# A nanobody against phosphinothricin N-acetyltransferase, side chain by side chain

Let us begin with the surface our nanobody covers on phosphinothricin N-acetyltransferase. It has three parts: a stretch near the N-terminus, a helix with glycines along its face, and a segment near the C-terminus. None of these binders has been made or assayed, so every structure and outcome is a computed prediction.

The target: METAVEIRMASLADAEEILKIYTPYVTDTAISFEYGVPSLEEFAGRIGRTLEKYPYLAAVEDGRIAGYAYASPFKERAAYGRAVETTVYLRQDCRGRGIGKIIYTALEEVLRKQNILNLNACIGYTDTPDGHLTNASERFHGRMGYKLVGHFTKCGYKFGRWYDMIWMEKLIGEHKKNPEPVISVTKLGDLSGILK

The starting nanobody: EVQLVESGGGLVQPGGSLRLSCAASGFTFSYFRMSWVRQAPGKGLEWVAVIGFFGWLTDYVDSVKGRFTISRDNAKKSLYLQMNSLRAEDTAVYYCARFREGSYRIGLESIAVRGQGTLVTVSS

This is the structural model for those sequences.
């Protein structure tokens, strides 16, 4: 495998390019349950909010962002603090080339250094794949070691159809009696072994 | 063309207050975490406070917690440091500082730009 793909922390200057990756998932797919594409200002705000505590990563190939991945709180209450939701999107012409595995692996390693223990992925699902949704994300997360833990029937409506949503879970650390505190991404040590 | 211009320094008695300001230009201000750092006479640079992109995250060196407040106004491209209950050991040149684009750490090693500084002297 060529080593031309680099994983780095995103900055707010990346917001426009990342939003262009996200946009077709909103307009053309049920992978995102959003109906409207967020404004650049709103989308940059989402990136900035994440970066206050969690990694927001960009996969870069030939000077262009090929995909991105980030973590966000699983739930707001403090007791959930060692659990996150993980998210990944690839530029559509970059799918099927192993980039998703590369960036999600880097994300997982950063989250381990933060003492995060539980990863959860929220994934659109359907028994009847169509032009807007297949179960590719479910299969990808399965290959990454996630396991199905919940299935919500027909909870999303888009493109005149009802879609399911599933939760898949991966545990990345030991649930000790006295767990380590979560470390903000801003207070981690050098990540040059994981990120560029 | 990136510029950070500090103001508001001066001479103040112990227990007094000062408010420092920093005017930023030449970059998209809201895209960067910002910091105040200081250098006491004959000493190295010390990180004082940091503020996140939108003001939600703040942190301080222990010696100033409860006495100093960092804030920002993204519409005015301005950074502030309210300094209360000043002590002799707070005497320093105070610098407005911007982090490197894409940095994740909030320490001195991640600072890419600073201004000329403003002198704060706390003395009887």
């Amino acid at each position: 495998m060529e080593t031309a793909v680099e994983i780095r922390m995103a900055s707010l200057a990346d917001a426009e390019e990342i939003l262009k990756i996200y946009t077709p998932y909103v307009t053309d797919t049920a992978i995102s349950f959003e109906y409207g594409v967020p404004s650049l200002e709103e989308f940059a705000g989402r990136i900035g909010r994440t970066l206050e505590k969690y990694p927001y990563l960009a996969a870069v190939e030939d000077g262009r962002i090929a995909g991105y991945a980030y973590a966000s709180p699983f739930k707001e209450r403090a007791a959930y603090g060692r659990a996150v939701e993980t998210t990944v999107y690839l530029r559509q012409d970059c799918r099927g080339r192993g980039i998703g595995k590369i960036i999600y692996t880097a994300l997982e390693e950063v989250l381990r250094k933060q003492n995060i223990l539980n990863l959860n992925a929220c994934i659109g699902y359907t028994d009847t794949p169509d032009g807007h949704l297949t179960n590719a994300s479910e299969r990808f997360h399965g290959r990454m070691g996630y396991k199905l833990v919940g299935h919500f029937t027909k909870c999303g409506y888009k493109f005149g159809r009802w879609y399911d949503m599933i939760w898949m879970e991966k545990l990345i650390g030991e649930h000790k009696k006295n767990p380590e505190p979560v470390i903000s991404v801003t207070k981690l040590g050098d990540l040059s072994g994981i990120l560029k | 063309e990136v510029q950070l211009v500090e103001s508001g320094g001066g001479l103040v008695q112990p227990g007094g207050s000062l408010r420092l300001s920093c005017a930023a230009s030449g970059f998209t201000f809201s895209y960067f975490r910002m910091s105040w750092v200081r250098q006491a006479p004959g000493k190295g640079l010390e990180w004082v406070a940091v503020i996140g992109f939108f003001g939600w995250l703040t942190d301080y060196v222990d010696s100033v917690k409860g006495r100093f407040t960092i804030s920002r106004d993204n519409a005015k491209k301005s950074l502030y440091l309210q300094m209360n209950s000043l002590r002799a050991e707070d005497t320093a040149v105070y610098y407005c500082a911007r982090f490197r684009e894409g940095s994740y750490r909030i320490g001195l090693e991640s600072i890419a730009v600073r201004g000329q500084g403003t002198l704060v002297t706390v003395s009887s």

We number each chain sequentially, without an antibody scheme. At the start, the binder's CDR1 lies against target Leu12 and Ala13, CDR2 covers the helix from Gly45 to Glu52, and CDR3 spans the two terminal stretches. Each variant is built from the running best and compared with it.

## 1. Position 52

We change binder Gly52 to Phe, and predicted binding is improved. Glycine only grazes target Glu52, whereas the ring rests against both Glu52 and Thr186. Filling that space probably outweighs the loss of a hydrogen bond from binder Arg33 to the target's Leu51 backbone. We carry Phe52 forward.

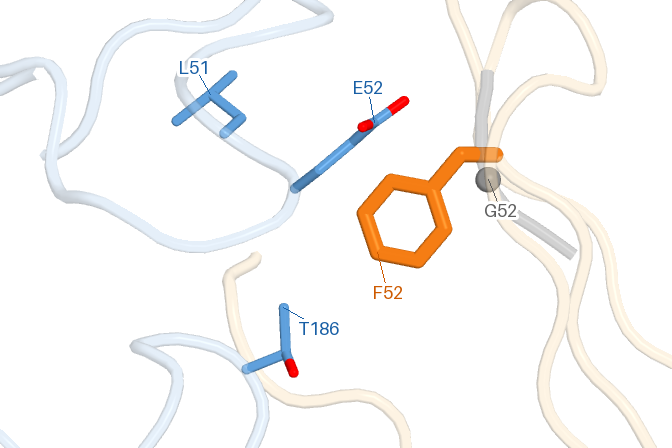
Gly52 to Phe near target Leu51, Glu52 and Thr186, with the old residue gray, the new orange and the target blue. Throughout, dashed lines are the polar contacts of just the one model drawn; the text counts only contacts that most of the models share.

## 2. Positions 56, 102 and 112

With Trp56 to Asn, Gly102 to Asn and Ala112 to Gly, the variant outperforms in silico. Asn102 meets target Arg8 and hydrogen-bonds to the Met9 backbone, where glycine hardly reached. Asn56 gives up target Gly45 and Arg49, although binder Phe54 picks up Arg49, and position 112 makes no lasting contact. Asn102 may explain the gain, but we cannot separate the three. All join the running best.

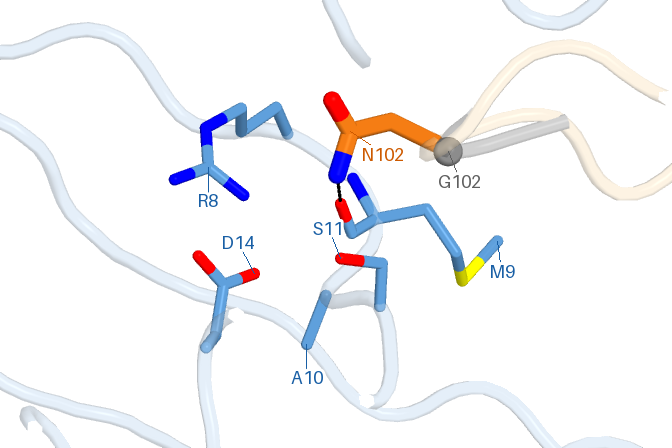
Gly102 to Asn beside target Arg8, Met9 and Ser11.

## 3. Position 103

Ser103 to Ala leaves predicted binding essentially unchanged. Serine only brushes target Met9, so there seems little for alanine to lose. The running best stays.

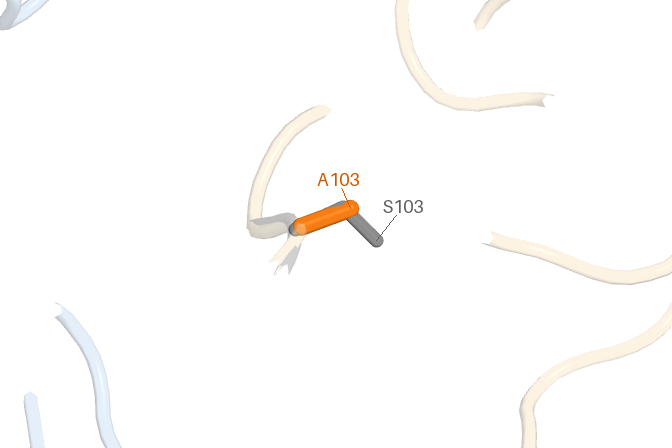
Ser103 to Ala, with no target residue near enough to draw.

## 4. Positions 31, 54 and 57

Now take Tyr31 to Val, Phe54 to Gln and Leu57 to Asn: the predicted effect is strongly negative. Val31 keeps target Leu12 but loses Ala13 and Ala44. Gln54 lets go of target Gly45, Gly48 and Arg49, while Asn57 still meets Glu52. Glycines leave a helix surface open for a flat ring, so the missing aromatics are plausible causes.

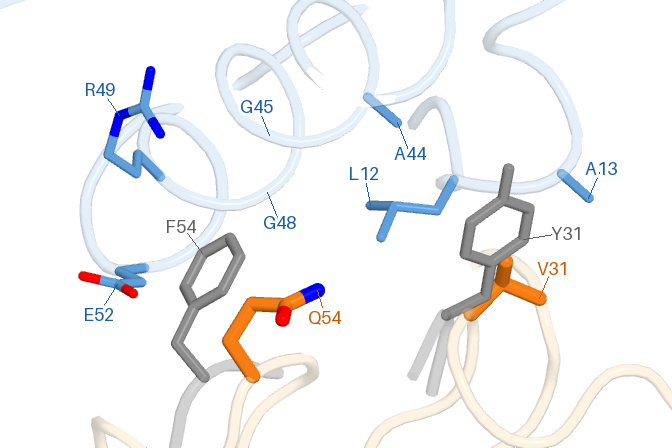
Tyr31 to Val and Phe54 to Gln, with target Leu12, Ala13, Ala44, Gly45, Gly48 and Arg49.

## 5. Position 53

Phe53 to Ile, alone, is far inferior by the score. Isoleucine retains target Leu12 and Gly48 but misses Leu51, and binder Phe54 and Glu101 also lose some contact. Being hydrophobic is apparently insufficient here without the ring's reach and shape.

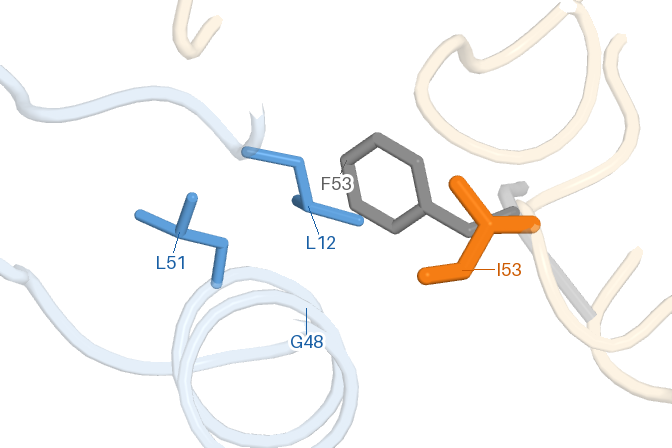
Phe53 to Ile among target Leu12, Gly48 and Leu51.

## 6. Positions 57, 59, 105 and 106

Combine Leu57 to Arg, Asp59 to Trp, Arg105 to Lys and Ile106 to Glu, and predicted binding is greatly reduced. No reliable complex emerges, so we reason from the old contacts. The replacements remove Asp59's salt bridge to target Lys187 and put a charge where Ile106 lay against target Thr186 and Lys187.

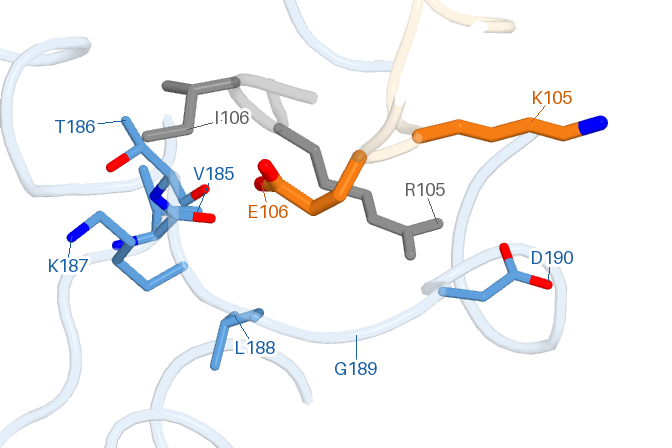
Arg105 to Lys and Ile106 to Glu, overlaid on the earlier pose along target Val185 through Asp190.

## 7. Positions 53, 103 and 105

A variant with Phe53 to Ala, Ser103 to Val and Arg105 to Asp underperforms badly in silico, and its placement is uncertain. Losing the Phe53 ring could suffice, though the new aspartate might also repel target Asp190.

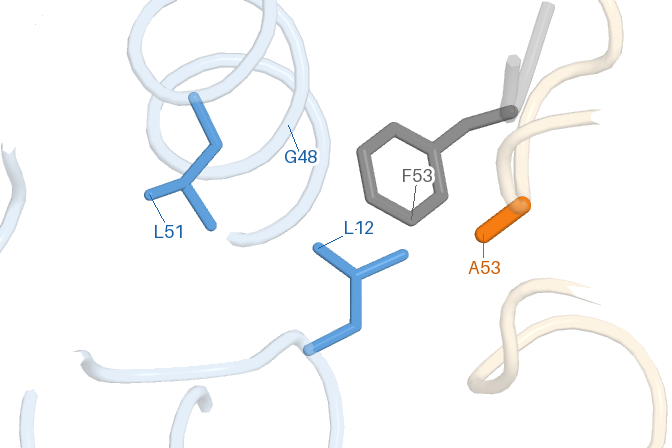
Phe53 to Ala with target Leu12, Gly48 and Leu51.

## 8. Positions 32, 56 and 106

For Phe32 to Tyr, Asn56 to Tyr and Ile106 to Leu, the predicted effect is about neutral. Tyr56 gains a hydrogen bond to target Glu52. Leu106 stays against target Thr186 but loses the backbone hydrogen bond there and the Lys187 contact, while position 32 remains outside the interface. Gains and losses may cancel, and we keep the running best.

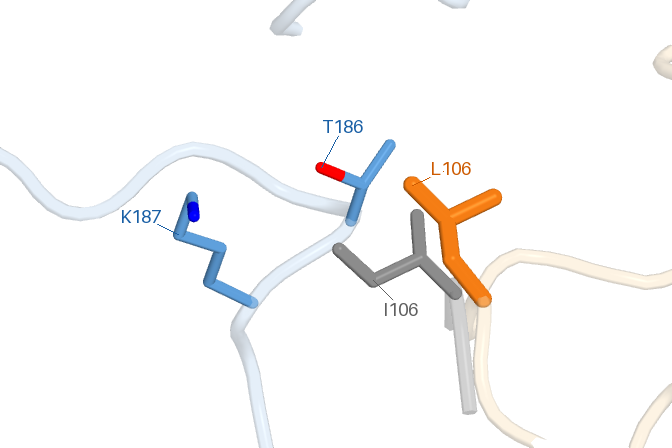
Ile106 to Leu beside target Thr186 and Lys187.

## 9. Positions 31, 53 and 105

Next come Tyr31 to Phe, Phe53 to Thr and Arg105 to Glu, and predicted binding is sharply reduced. Without a trustworthy structure, we can only note a repeated pattern: no ring at 53, and an acid at a position that faced target Asp190.

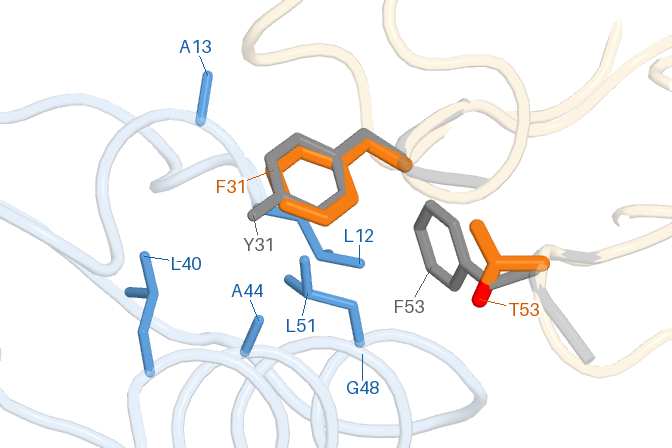
Tyr31 to Phe and Phe53 to Thr, superimposed on the earlier pose near target Leu12, Ala13, Ala44 and Leu51.

## 10. Position 31

Tyr31 to Ile is inferior by the score. Isoleucine still covers target Leu12 and Ala13 but, like valine earlier, falls short of Ala44. Tyrosine's length probably lets it bridge the two helices.

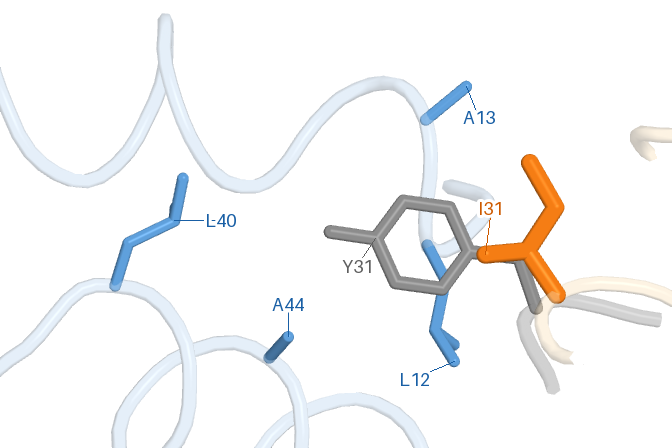
Tyr31 to Ile with target Leu12, Ala13, Leu40 and Ala44.

## 11. Position 59

Asp59 to Ser has a negative predicted effect. The salt bridge to target Lys187 disappears and no other contact changes, which suggests that this charge pair is useful.

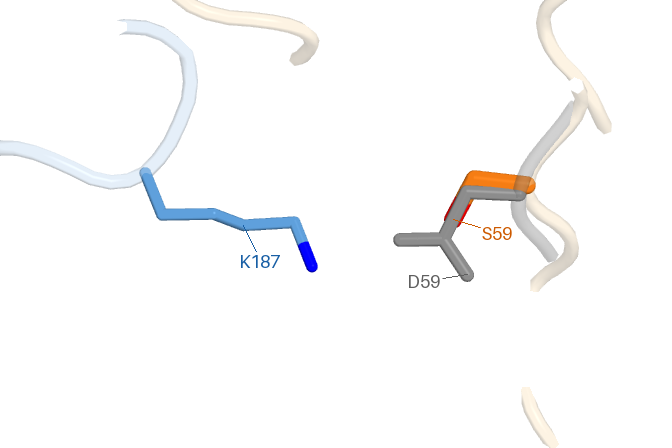
Asp59 to Ser opposite target Lys187.

## 12. Positions 101, 102, 104 and 105

Together, Glu101 to Arg, Asn102 to Gly, Tyr104 to Phe and Arg105 to Gly underperform by a wide margin in silico. Arg101 turns a like-charge encounter with target Asp14 into a salt bridge. However, hydrogen bonds to target Ser11 and to the backbone at Met9, Leu188 and Leu191 vanish. The new charge pair apparently cannot repay those losses.

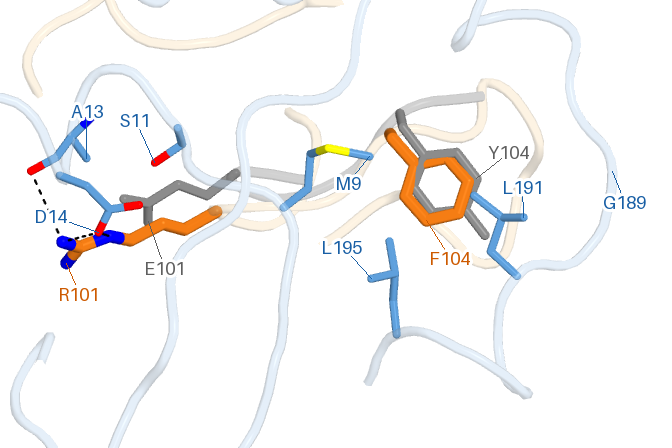
Tyr104 to Phe and Glu101 to Arg, with target Met9, Ser11, Asp14 and Leu191.

## 13. Positions 56, 99, 103 and 106

Consider Asn56 to Tyr, Phe99 to Tyr, Ser103 to Ala and Ile106 to Leu. This variant is superior by the score. Tyr56 hydrogen-bonds to target Glu52, which asparagine only skimmed, Leu106 stays on target Thr186, and binder Arg33 regains its bond to the target's Leu51 backbone.

Three of these replacements appeared in neutral variants, and the newcomer, Tyr99, has no stable target contact, so the contacts do not fully explain the gain. All four enter the running best.

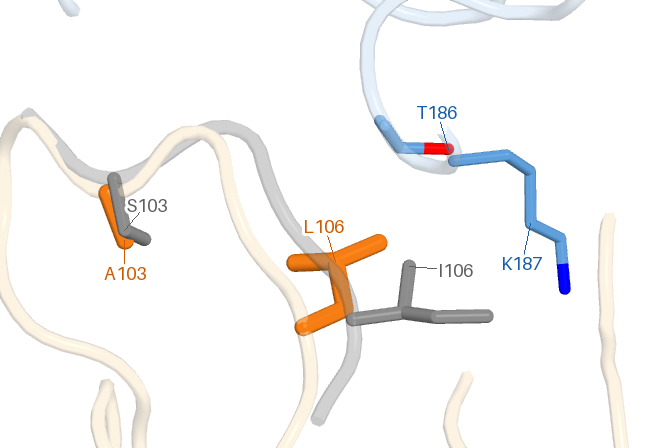
Ile106 to Leu and Ser103 to Ala, with target Thr186 and Lys187.

## 14. Positions 52, 104 and 105

With Phe52 to Gly, Tyr104 to Phe and Arg105 to Gly, predicted binding is much reduced. Binder positions 52, 56 and 57 all loosen from target Glu52. Phe104 lacks the hydroxyl to bond with the target's Leu191 backbone, and Gly105 abandons target Gly189 and Asp190. Both loops seem to suffer.

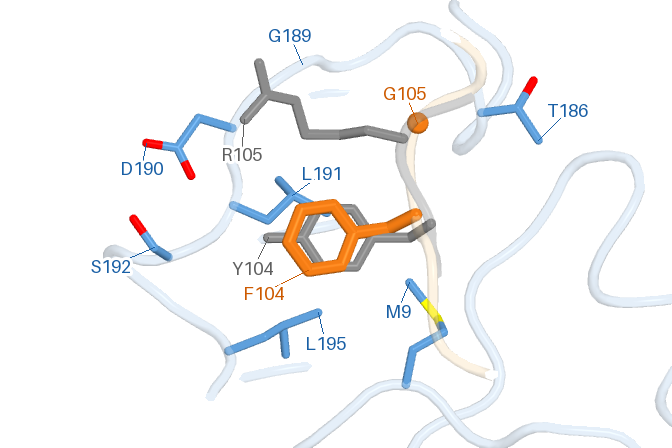
Tyr104 to Phe and Arg105 to Gly near target Gly189, Asp190 and Leu191.

## 15. Positions 31, 53, 54 and 59

The predicted effect of Tyr31 to Asn, Phe53 to Met, Phe54 to Leu and Asp59 to Leu is heavily negative. The binder cannot be placed with confidence, plausibly because three rings and the partner for target Lys187 go at once.

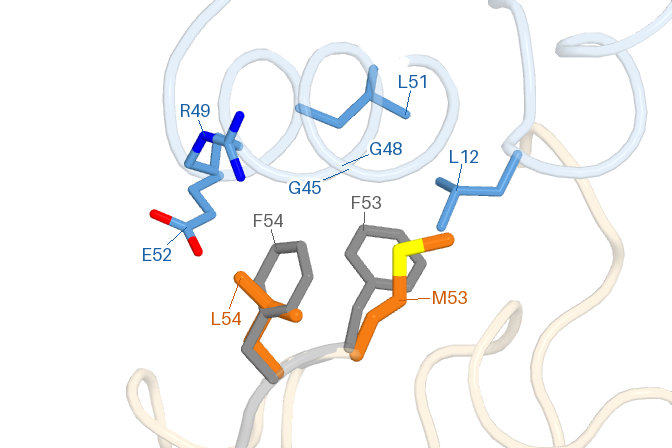
Phe53 to Met and Phe54 to Leu, set onto the earlier pose beside target Leu12, Gly45, Gly48, Arg49 and Leu51.

## 16. Positions 52, 59, 104 and 105

Phe52 to Asn, Asp59 to Tyr, Tyr104 to Met and Arg105 to Ser give a variant far inferior by the score. Its contacts are uncertain, but all four old side chains touched the target's C-terminal segment, so that hold may fail.

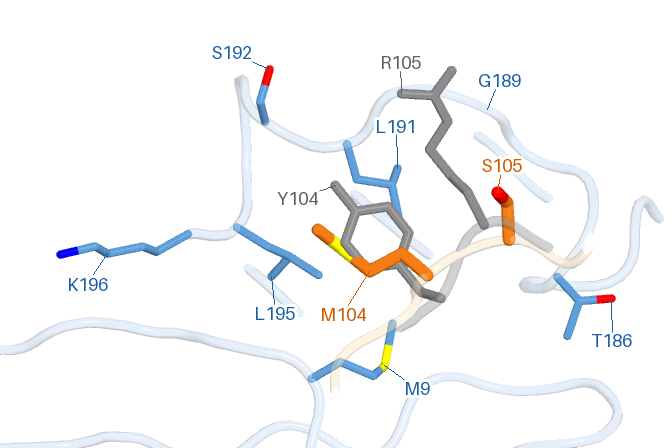
Tyr104 to Met and Arg105 to Ser, with target Met9, Gly189, Leu191 and Leu195.

## 17. Positions 31, 53, 104 and 106

After Tyr31 to Ala, Phe53 to Arg, Tyr104 to Gln and Leu106 to Asp, the design severely underperforms in silico. No dependable arrangement is found. Small, polar or charged side chains presumably suit target Met9, Leu12, Leu51 and Leu191 poorly.

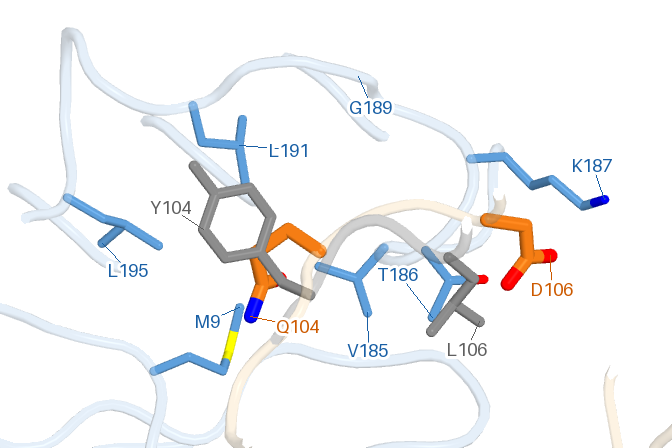
Tyr104 to Gln and Leu106 to Asp, overlaid on the earlier pose near target Met9, Thr186 and Leu191.

## 18. Positions 56, 104, 106 and 112

Here we have Tyr56 to Trp, Tyr104 to Phe, Leu106 to Val and Gly112 to Ala, and predicted binding is greatly reduced. Trp56 keeps a hydrogen bond to target Glu52. However, Phe104 loses target Leu195 and the Leu191 backbone bond, Val106 scarcely reaches target Thr186, and binder Asn102 loses its bond to target Met9. Conservative replacements can apparently add up to a large cost.

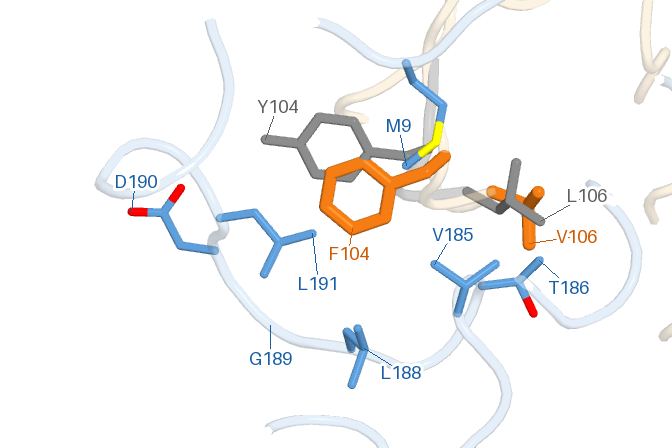
Tyr104 to Phe and Leu106 to Val, with target Met9, Thr186 and Leu191.

## The design and its target

The overall best is variant 13, far superior to the start by the score. It carries Gly52 to Phe, Trp56 to Tyr, Phe99 to Tyr, Gly102 to Asn, Ser103 to Ala, Ile106 to Leu and Ala112 to Gly.

Its sequence: EVQLVESGGGLVQPGGSLRLSCAASGFTFSYFRMSWVRQAPGKGLEWVAVIFFFGYLTDYVDSVKGRFTISRDNAKKSLYLQMNSLRAEDTAVYYCARYRENAYRLGLESIGVRGQGTLVTVSS

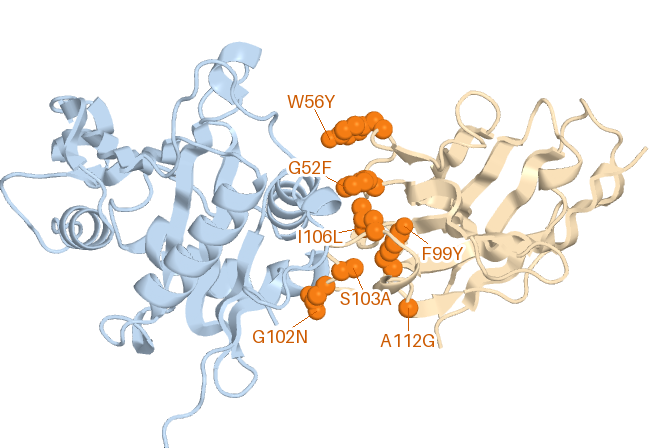
The final complex, with the target pale blue, the binder pale orange and side chains that differ from the start as orange spheres.

So what does this target want? The predictions favor aromatic binder residues with reach: Tyr31 spanning target Leu12 and Ala44, Phe52 between target Glu52 and Thr186, and Phe53 across target Leu12, Gly48 and Leu51. They also favor Asp59 opposite target Lys187. Single replacements support each of these.

More tentatively, from combined replacements, they favor Phe54 over the helix glycines, Tyr56 at target Glu52, Asn102 and Tyr104 bonded to target backbone, Arg105 beside target Asp190, and leucine or isoleucine at 106. Position 103 accepts serine or alanine. For predicted binding, avoid shrinking the rings at 31 and 52 through 54, removing the acid at 59 or the hydroxyl at 104, and putting acids at 105 or 106.